# Designing a nanobody against a MADS-box protein

The target is a MADS-box domain-containing protein from flowering plants (Mesangiospermae), and the sequence used may be a single domain of it. Its family is known for DNA-binding transcription factors.

Target sequence: MGRGKIEIRRIDNTTSRQVTFSKRRKGLLKKAKELAILCDAEVGLIIFSSTGKLYEFASTRFAASYHLII

The binder is a nanobody of 126 residues, with loops CDR1, CDR2 and CDR3.

Starting design: QVQLVESGGGSVQAGGSLRLSCAASGNTYGRATMGWFRQAPGKEREGVAALTLRGGSTYYADSVKGRFTVSLDNAKNTVYLQMNSLKPEDTALYYCAADDWYTRDLDLDEDEYEYWGQGTQVTVSA

Predicted structure:
């Protein structure tokens, strides 16, 4: 029964933090793709890791949609 | 849902050249990096080269620098691996791999690639 409080706190162990970051980053991309496909949304993700590594994703028309706002 | 098909493998004598192709099809939104990996008999799979589809940044394993070149033909949705000055130790099954993340910090970690082709054999005889 997974009904307890969810508490978010910093992971102190460097290896555990890196593993969690990779797993959560991939899960976030999965959800972004689901929004884009299922809901016809335009999604953009920009992530800098704690070591400064850049990860980007953009749905097909995201850049065009973003450009119209700016 | 990205499908990758490698081609261009074959047999060649040492010092020769081959060009591998990796054609991508299916759902291509977000496809942003591609890489080449290889597995020799009895060895672990290793990274060879990688490329970003936006900006064309490349990264090479030390063992192939100066001999192999990765390139993109956007019109054909195809990535190439030009292999020059081939050596018997380049003999392997070559895989194309892809991922939806763009990153400027390319690496050859196979865990960072979600989609994989079935491979094309390259055999280099002495």

The site on the target spans helical residues from Gln18 to Ile37, strand residues Leu45, Ile47 and Gly52 to Ala58, and the loop that follows. Numbering runs sequentially along each chain, not by an antibody scheme.

All structures and binding outcomes here are computed predictions, and none has been measured. Each trial mutates the current lead, the best binder so far, beginning with the starting design.

## Trial 1

Three CDR3 mutations come together: aspartate 100 to leucine, arginine 104 to leucine and aspartate 105 to tryptophan. The starting design has no reliable placement on the target, so the old residues have no known partners.

According to the prediction, the variant binds worse than the current lead. Its placement is also uncertain, leaving no contacts to explain why trading charges for hydrophobic groups costs it.

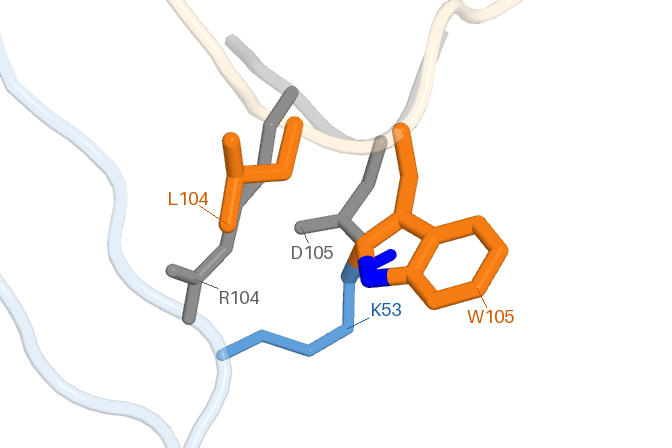
Aspartate 105 to tryptophan and arginine 104 to leucine near target Lys53, with the old binder overlaid on the new pose (old side chains gray, new orange, target blue). In every panel, a dashed line is a polar contact in that particular model; the text follows the consensus of the predictions, so the two can differ.

## Trial 2

The mutation is glutamate 112 to isoleucine, replacing a CDR3 acid of unknown contacts with a branched hydrocarbon.

Modelled against the target, the variant shows essentially no change in affinity. Its pose remains unresolved, so this says little about position 112. The starting design stays.

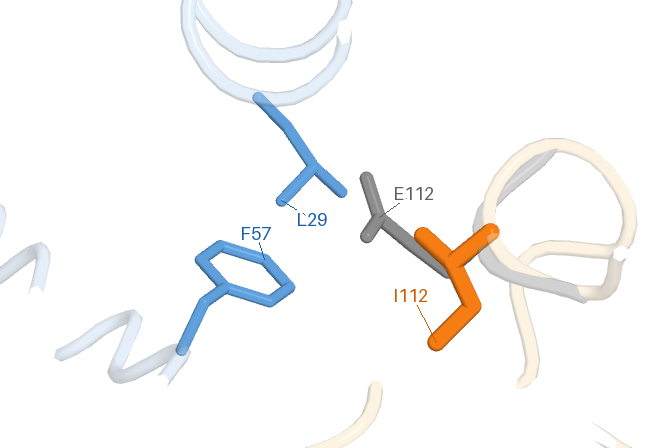
Glutamate 112 to isoleucine with target Leu29 and Phe57, the old binder overlaid on the new pose.

## Trial 3

Leucine 53 to serine in CDR2 joins tyrosine 102 to proline and arginine 104 to histidine in CDR3. None of the old residues has an established contact.

Relative to the current lead, these mutations weaken the predicted association. No dependable pose emerges to show which is responsible, and all are dropped.

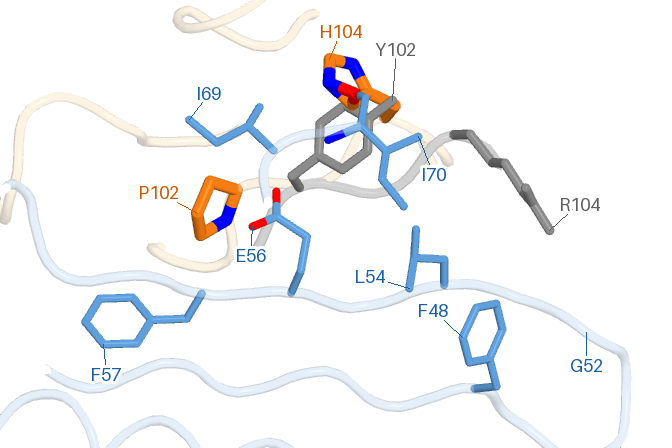
Tyrosine 102 to proline and arginine 104 to histidine, with target residues including Leu54, Glu56 and Phe57.

## Trial 4

Aspartate 100 to glutamate lengthens a CDR3 side chain by one methylene and keeps its charge. The aspartate has no assignable partner.

The variant is predicted to bind better and becomes the current lead. A well-defined pose now appears, with Glu100 lying against target Leu29 and forming a salt bridge with target Lys33. The added length probably lets the carboxylate reach the lysine while the carbon stem covers the leucine.

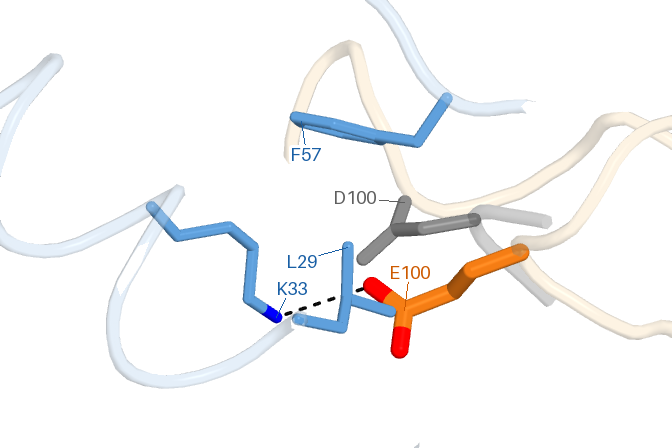
Aspartate 100 to glutamate with target Leu29, Lys33 and Phe57.

## Trial 5

Glutamate 112 to aspartate shortens an acid that forms a salt bridge with target Lys53 and a hydrogen bond with target Tyr55.

The computed result is a loss in affinity, and the current lead stays. The pose becomes uncertain again. With the loop as it stands, the shorter side chain may struggle to reach those partners.

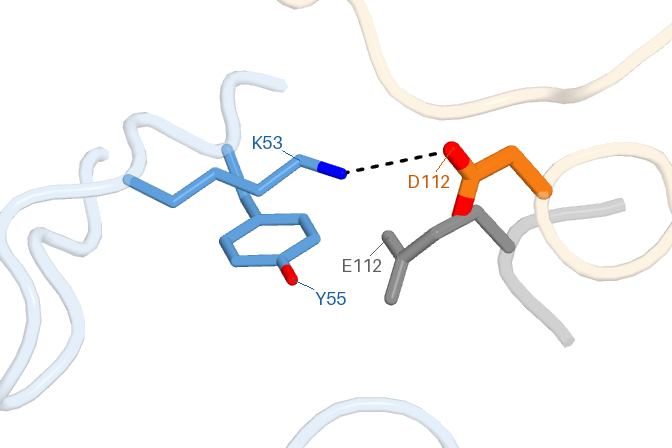
Glutamate 112 to aspartate with target Lys53 and Tyr55.

## Trial 6

The mutations are tyrosine 29 to phenylalanine, glutamate 100 to lysine and aspartate 107 to valine. Binder Tyr29, in CDR1, rests on target Phe57 and Ser59 and hydrogen-bonds to Thr60. Glu100 contacts target Leu29 and Lys33, while Asp107 pairs with target Lys53.

Together they greatly weaken the modelled association, and the variant is set aside. It has no reliable pose. The mutations cannot be separated, but removing acids that face lysines, and putting a positive charge beside Lys33, is a plausible cause.

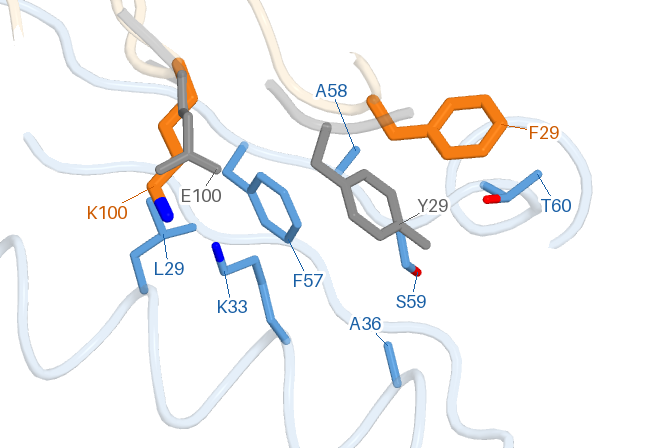
Tyrosine 29 to phenylalanine and glutamate 100 to lysine, overlaid on the earlier pose with target residues including Leu29, Lys33, Phe57 and Thr60.

## Trial 7

Tyrosine 29 to glycine removes the side chain that touches target Phe57, Ser59 and Thr60.

According to the prediction, the variant binds about as well as the current lead, which is kept. Gly29 makes no lasting contact, so the tyrosine apparently adds little. A contact seen in a model need not be one that holds the complex together.

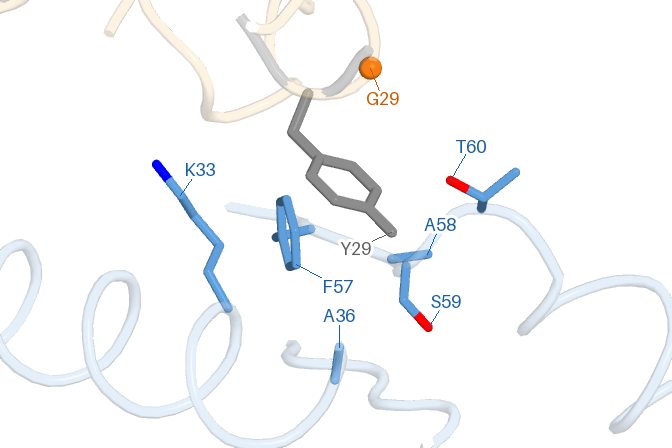
Tyrosine 29 to glycine with target residues including Phe57, Ser59 and Thr60.

## Trial 8

Arginine 104 to proline replaces a long, flexible CDR3 residue that leans on target Leu54.

The model reports a gain in affinity, making this the current lead. Pro104 still touches Leu54, while binder Thr103 gains packing against target Tyr55 and loses a hydrogen bond to the Leu54 backbone. Proline restricts backbone rotation, so it may hold the loop in a shape that suits the target strand. Shedding a positive charge near Lys53 could also help.

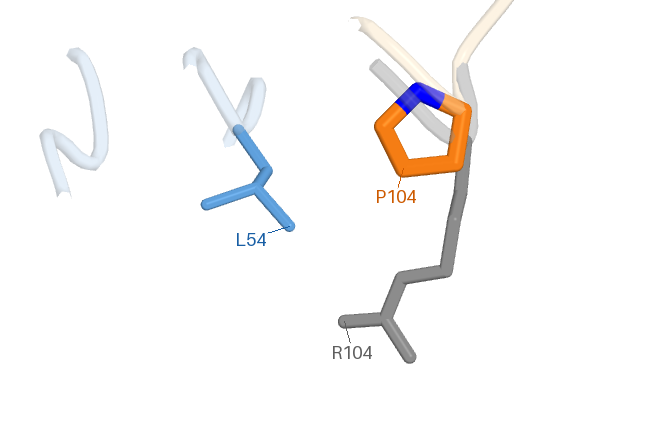
Arginine 104 to proline with target Leu54.

## Trial 9

Tyrosine 29 to phenylalanine is now tried alone, removing the hydroxyl from a ring that rests on target Phe57 and Ser59.

The predicted association is essentially unaltered, and Tyr29 stays. Phe29 keeps those neighbours and also reaches target Lys33 and Ile37, without evident benefit. The position seems tolerant, which points to the charge changes as the trouble in trial 6.

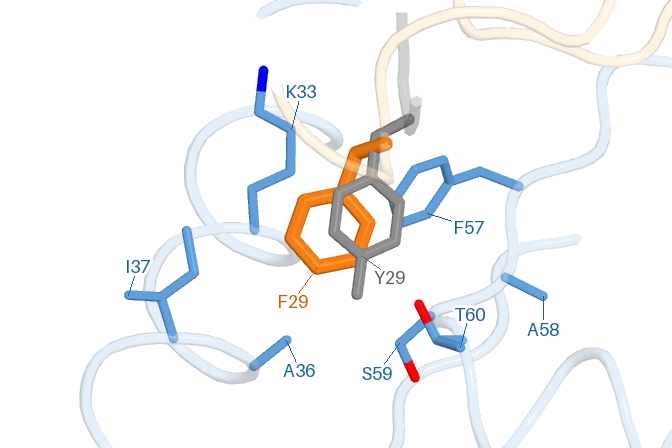
Tyrosine 29 to phenylalanine with target residues including Lys33, Ile37, Phe57 and Ser59.

## Trial 10

Glycine 55 to isoleucine in CDR2 accompanies glutamate 112 to aspartate. The glycine has no persistent target contact, while Glu112 engages target Lys53 and Tyr55.

The variant is predicted to bind far worse than the current lead and is dropped. Its placement is unreliable. Asp112 was already unfavorable in trial 5, and isoleucine may add strain where the loop relies on glycine's flexibility.

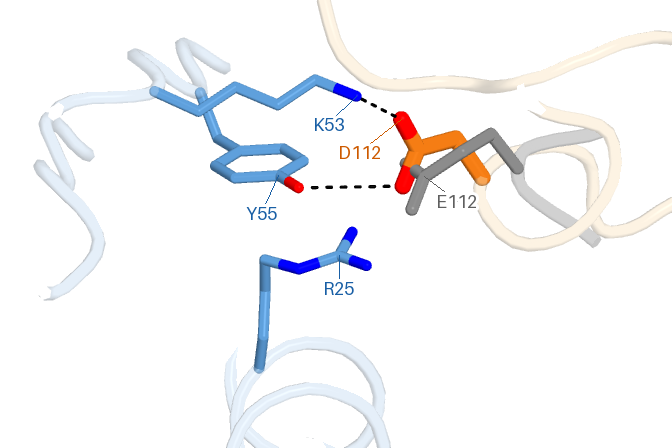
Glutamate 112 to aspartate with target Arg25, Lys53 and Tyr55.

## Trial 11

CDR3 receives threonine 103 to isoleucine, aspartate 111 to methionine and glutamate 112 to aspartate. On the target, Thr103 lies against Lys53 and Tyr55, Asp111 only grazes Lys26, and Glu112 engages Lys53 and Tyr55.

The calculation gives a gain in affinity, and all three mutations enter the current lead. Ile103 keeps the threonine's partners. Met111 settles on target Gln18 and Val19, its backbone hydrogen-bonding to Ser22. Asp112 retains the glutamate's bonds, packs against Tyr55 and adds a salt bridge to target Arg25, as does binder Asp99.

No single mutation can take the credit. One possibility is that methionine anchors the loop on the helix, placing the previously unfavorable Asp112 within reach of its partners.

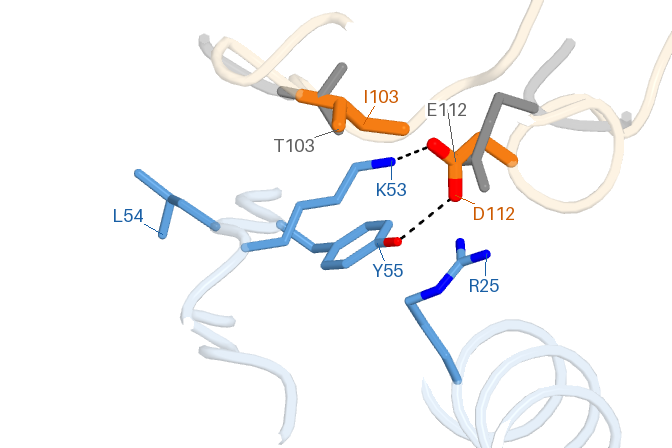
Glutamate 112 to aspartate and threonine 103 to isoleucine with target Arg25, Lys53, Leu54 and Tyr55.

## Trial 12

Aspartate 99 to glutamate extends the CDR3 acid that has just paired with target Arg25.

Relative to the current lead, the computed association hardly changes, so Asp99 stays. Glu99 keeps the salt bridge, and binder Glu114 gains one with target Lys26. Such pairs may be worth little where water competes for the charges.

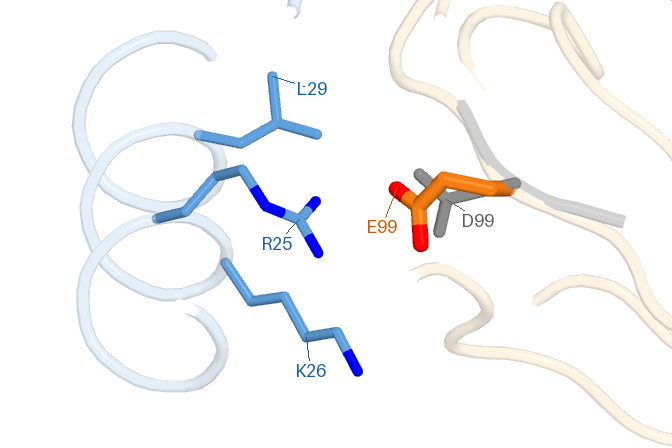
Aspartate 99 to glutamate with target Arg25, Lys26 and Leu29.

## Trial 13

Methionine 111 to aspartate and aspartate 112 to glutamate restore two starting residues. Met111 contacts target Gln18, Val19 and Ser22, and Asp112 contacts target Arg25, Lys53 and Tyr55.

According to the prediction, the variant binds far worse, and the current lead stands. Glu112 keeps all the aspartate's contacts, but Asp111 merely brushes target Lys26, and binder Asp99 loses its salt bridge. The missing methionine packing is the likeliest cause. Ile103 is still present, so it apparently cannot deliver the gain of trial 11 alone.

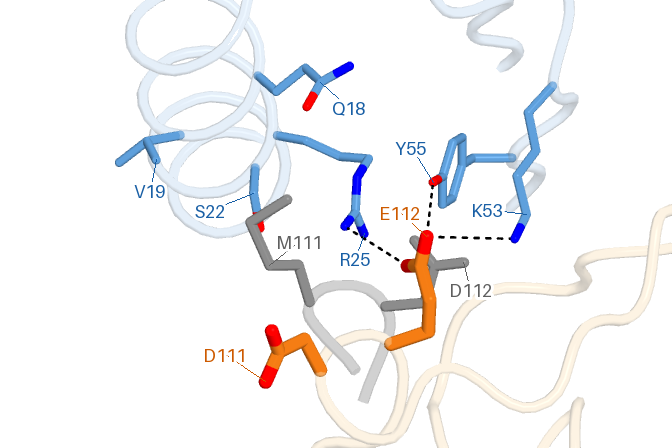
Aspartate 112 to glutamate and methionine 111 to aspartate with target Gln18, Val19, Ser22, Arg25, Lys53 and Tyr55.

## Trial 14

The mutations are tyrosine 102 to proline, isoleucine 103 to threonine and proline 104 to tyrosine. This stretch follows the target strand: Tyr102 packs on Glu56 and shares a backbone hydrogen bond with it, Ile103 touches Lys53 and Tyr55, and Pro104 touches Leu54.

The modelled outcome is a large loss in affinity, with no trustworthy pose, and the variant is discarded. Proline lacks a backbone NH and could disrupt strand pairing at 102, though the other mutations may contribute.

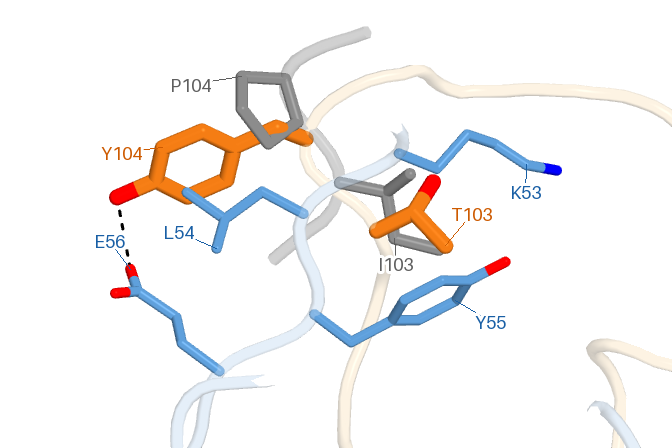
Isoleucine 103 to threonine and proline 104 to tyrosine with target Lys53, Leu54, Tyr55 and Glu56.

## Trial 15

Tryptophan 101 to aspartate replaces a CDR3 ring nestled between the target's helix and strands, against Arg25, Leu29, Leu45, Ile47, Tyr55, Glu56 and Phe57.

This mutation sharply weakens the predicted association, so Trp101 stays. The variant cannot be placed reliably. A small charged group would leave this largely hydrophobic pocket unfilled and be costly to bury, which suggests that the tryptophan is a central anchor.

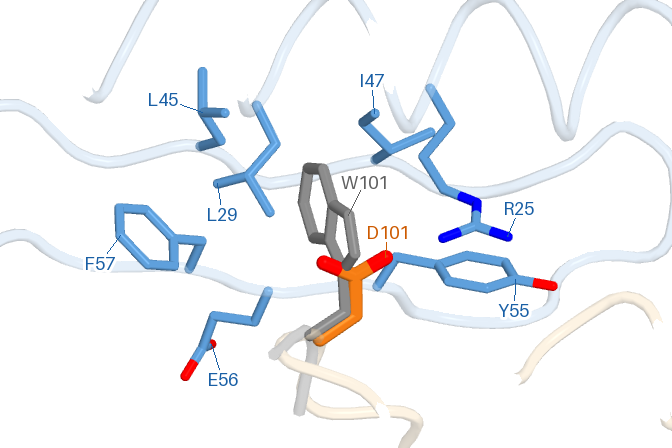
Tryptophan 101 to aspartate, overlaid on the earlier pose with target Arg25, Leu29, Leu45, Ile47, Tyr55, Glu56 and Phe57.

## Trial 16

CDR1 receives glycine 30 to tyrosine and arginine 31 to isoleucine. Neither old residue touches the target consistently.

The variant is predicted to bind better and becomes the current lead. Tyr30 lies against target Lys33, Phe57 and Ser59, hydrogen-bonding to the Ser59 backbone, while Ile31 makes no lasting contact. Binder Glu100 gains packing on Lys33, and Asp99 loses its bridge to Arg25. The contacts point to the tyrosine, although removing a positive charge near this basic surface may help too.

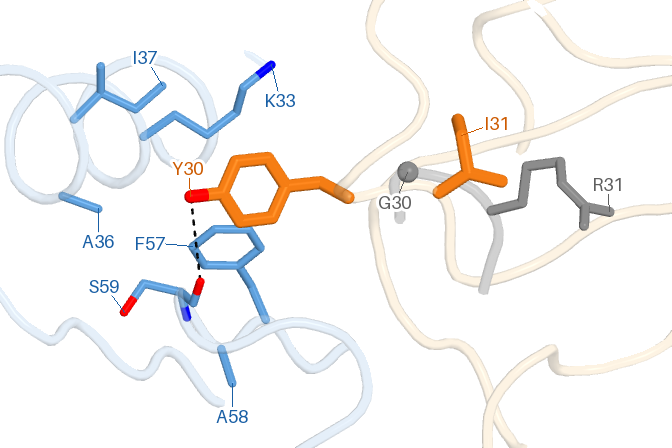
Glycine 30 to tyrosine and arginine 31 to isoleucine with target residues including Lys33, Phe57 and Ser59.

## Trial 17

Proline 104 to isoleucine frees the backbone of the residue resting on target Leu54.

Modelled against the target, the variant loses affinity, and Pro104 is kept. Ile104 touches both Leu54 and Glu56 and forms a backbone hydrogen bond with Leu54, so the contacts do not explain the loss. Together with trial 8, this suggests that proline's rigidity matters more than added contact.

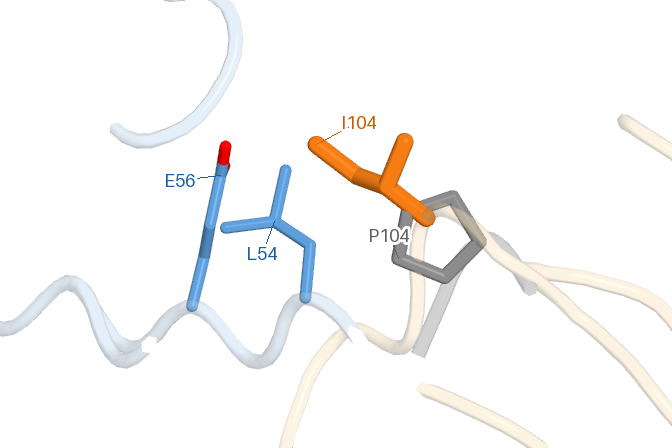
Proline 104 to isoleucine with target Leu54 and Glu56.

## Trial 18

Tyrosine 30 to isoleucine is paired with isoleucine 103 to phenylalanine. Tyr30 contacts target Lys33, Phe57 and Ser59, and Ile103 rests on target Tyr55.

Relative to the current lead, the pair greatly weakens the computed association and is dropped. Ile30 has no stable contact. Phe103 touches target Lys53 and Tyr55, and binder Met111 gains a backbone hydrogen bond to target Lys26. Losing the tyrosine's contacts probably hurts, and the bulkier Phe103 may also displace the loop.

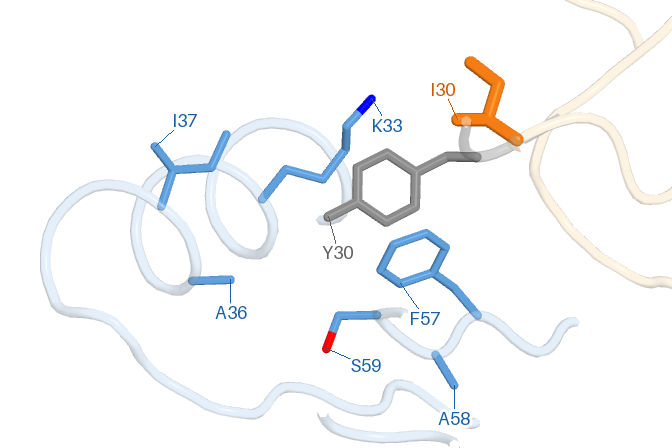
Tyrosine 30 to isoleucine with target residues including Lys33, Phe57 and Ser59.

## Trial 19

Tyrosine 30 to leucine comes with methionine 111 to aspartate. Tyr30 sits against target Lys33, Phe57 and Ser59, and Met111 against target Gln18 and Val19.

According to the prediction, the variant binds worse, so the current lead stays. Leu30 only skims Lys33, and Asp111 scarcely reaches target Ser22 and Arg25. A new salt bridge from binder Asp109 to target Lys53 apparently cannot offset the lost packing, though the separate costs of the mutations are unknown.

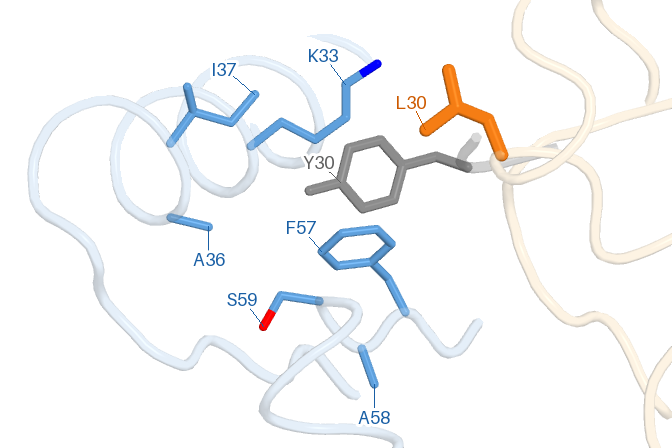
Tyrosine 30 to leucine with target residues including Lys33, Phe57 and Ser59.

## What the target wants from a binder

The best design is the lead from trial 16, predicted to bind far better than the start and with a well-defined interface. Its new residues are Tyr30, Ile31, Glu100, Ile103, Pro104, Met111 and Asp112.

Final design: QVQLVESGGGSVQAGGSLRLSCAASGNTYYIATMGWFRQAPGKEREGVAALTLRGGSTYYADSVKGRFTVSLDNAKNTVYLQMNSLKPEDTALYYCAADEWYIPDLDLDEMDYEYWGQGTQVTVSA

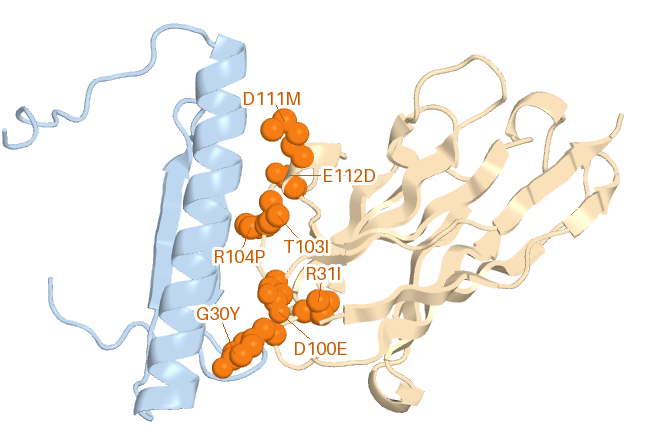
The final complex, with the target pale blue, the binder pale orange and side chains that differ from the start as orange spheres.

The predictions favor a CDR3 that places a large aromatic, Trp101, in the pocket lined by target Leu29, Leu45, Ile47, Tyr55 and Phe57. The loop then follows the target strand, with Tyr102 pairing its backbone with Glu56, Ile103 against Tyr55 and a rigid Pro104 against Leu54.

Around this core, they favor acids facing the target's lysines: the longer glutamate at binder position 100 for Lys33, and Asp107 and Asp112 for Lys53. Aspartate at 112 is favored only in the company of Met111 and Ile103. At the edges, the favored designs have a hydrophobic Met111 on target Gln18 and Val19 and an aromatic Tyr30 on target Lys33, Phe57 and Ser59, though neither was tested alone. Binder position 29 is tolerant, and 99 accepts either acid.

The predictions argue against a small charged residue at 101 and against replacing Pro104. Less certainly, because these came with other mutations, they disfavor lysine at 100, proline at 102, aspartate at 111, aliphatic residues at 30 and loss of the acid at 107.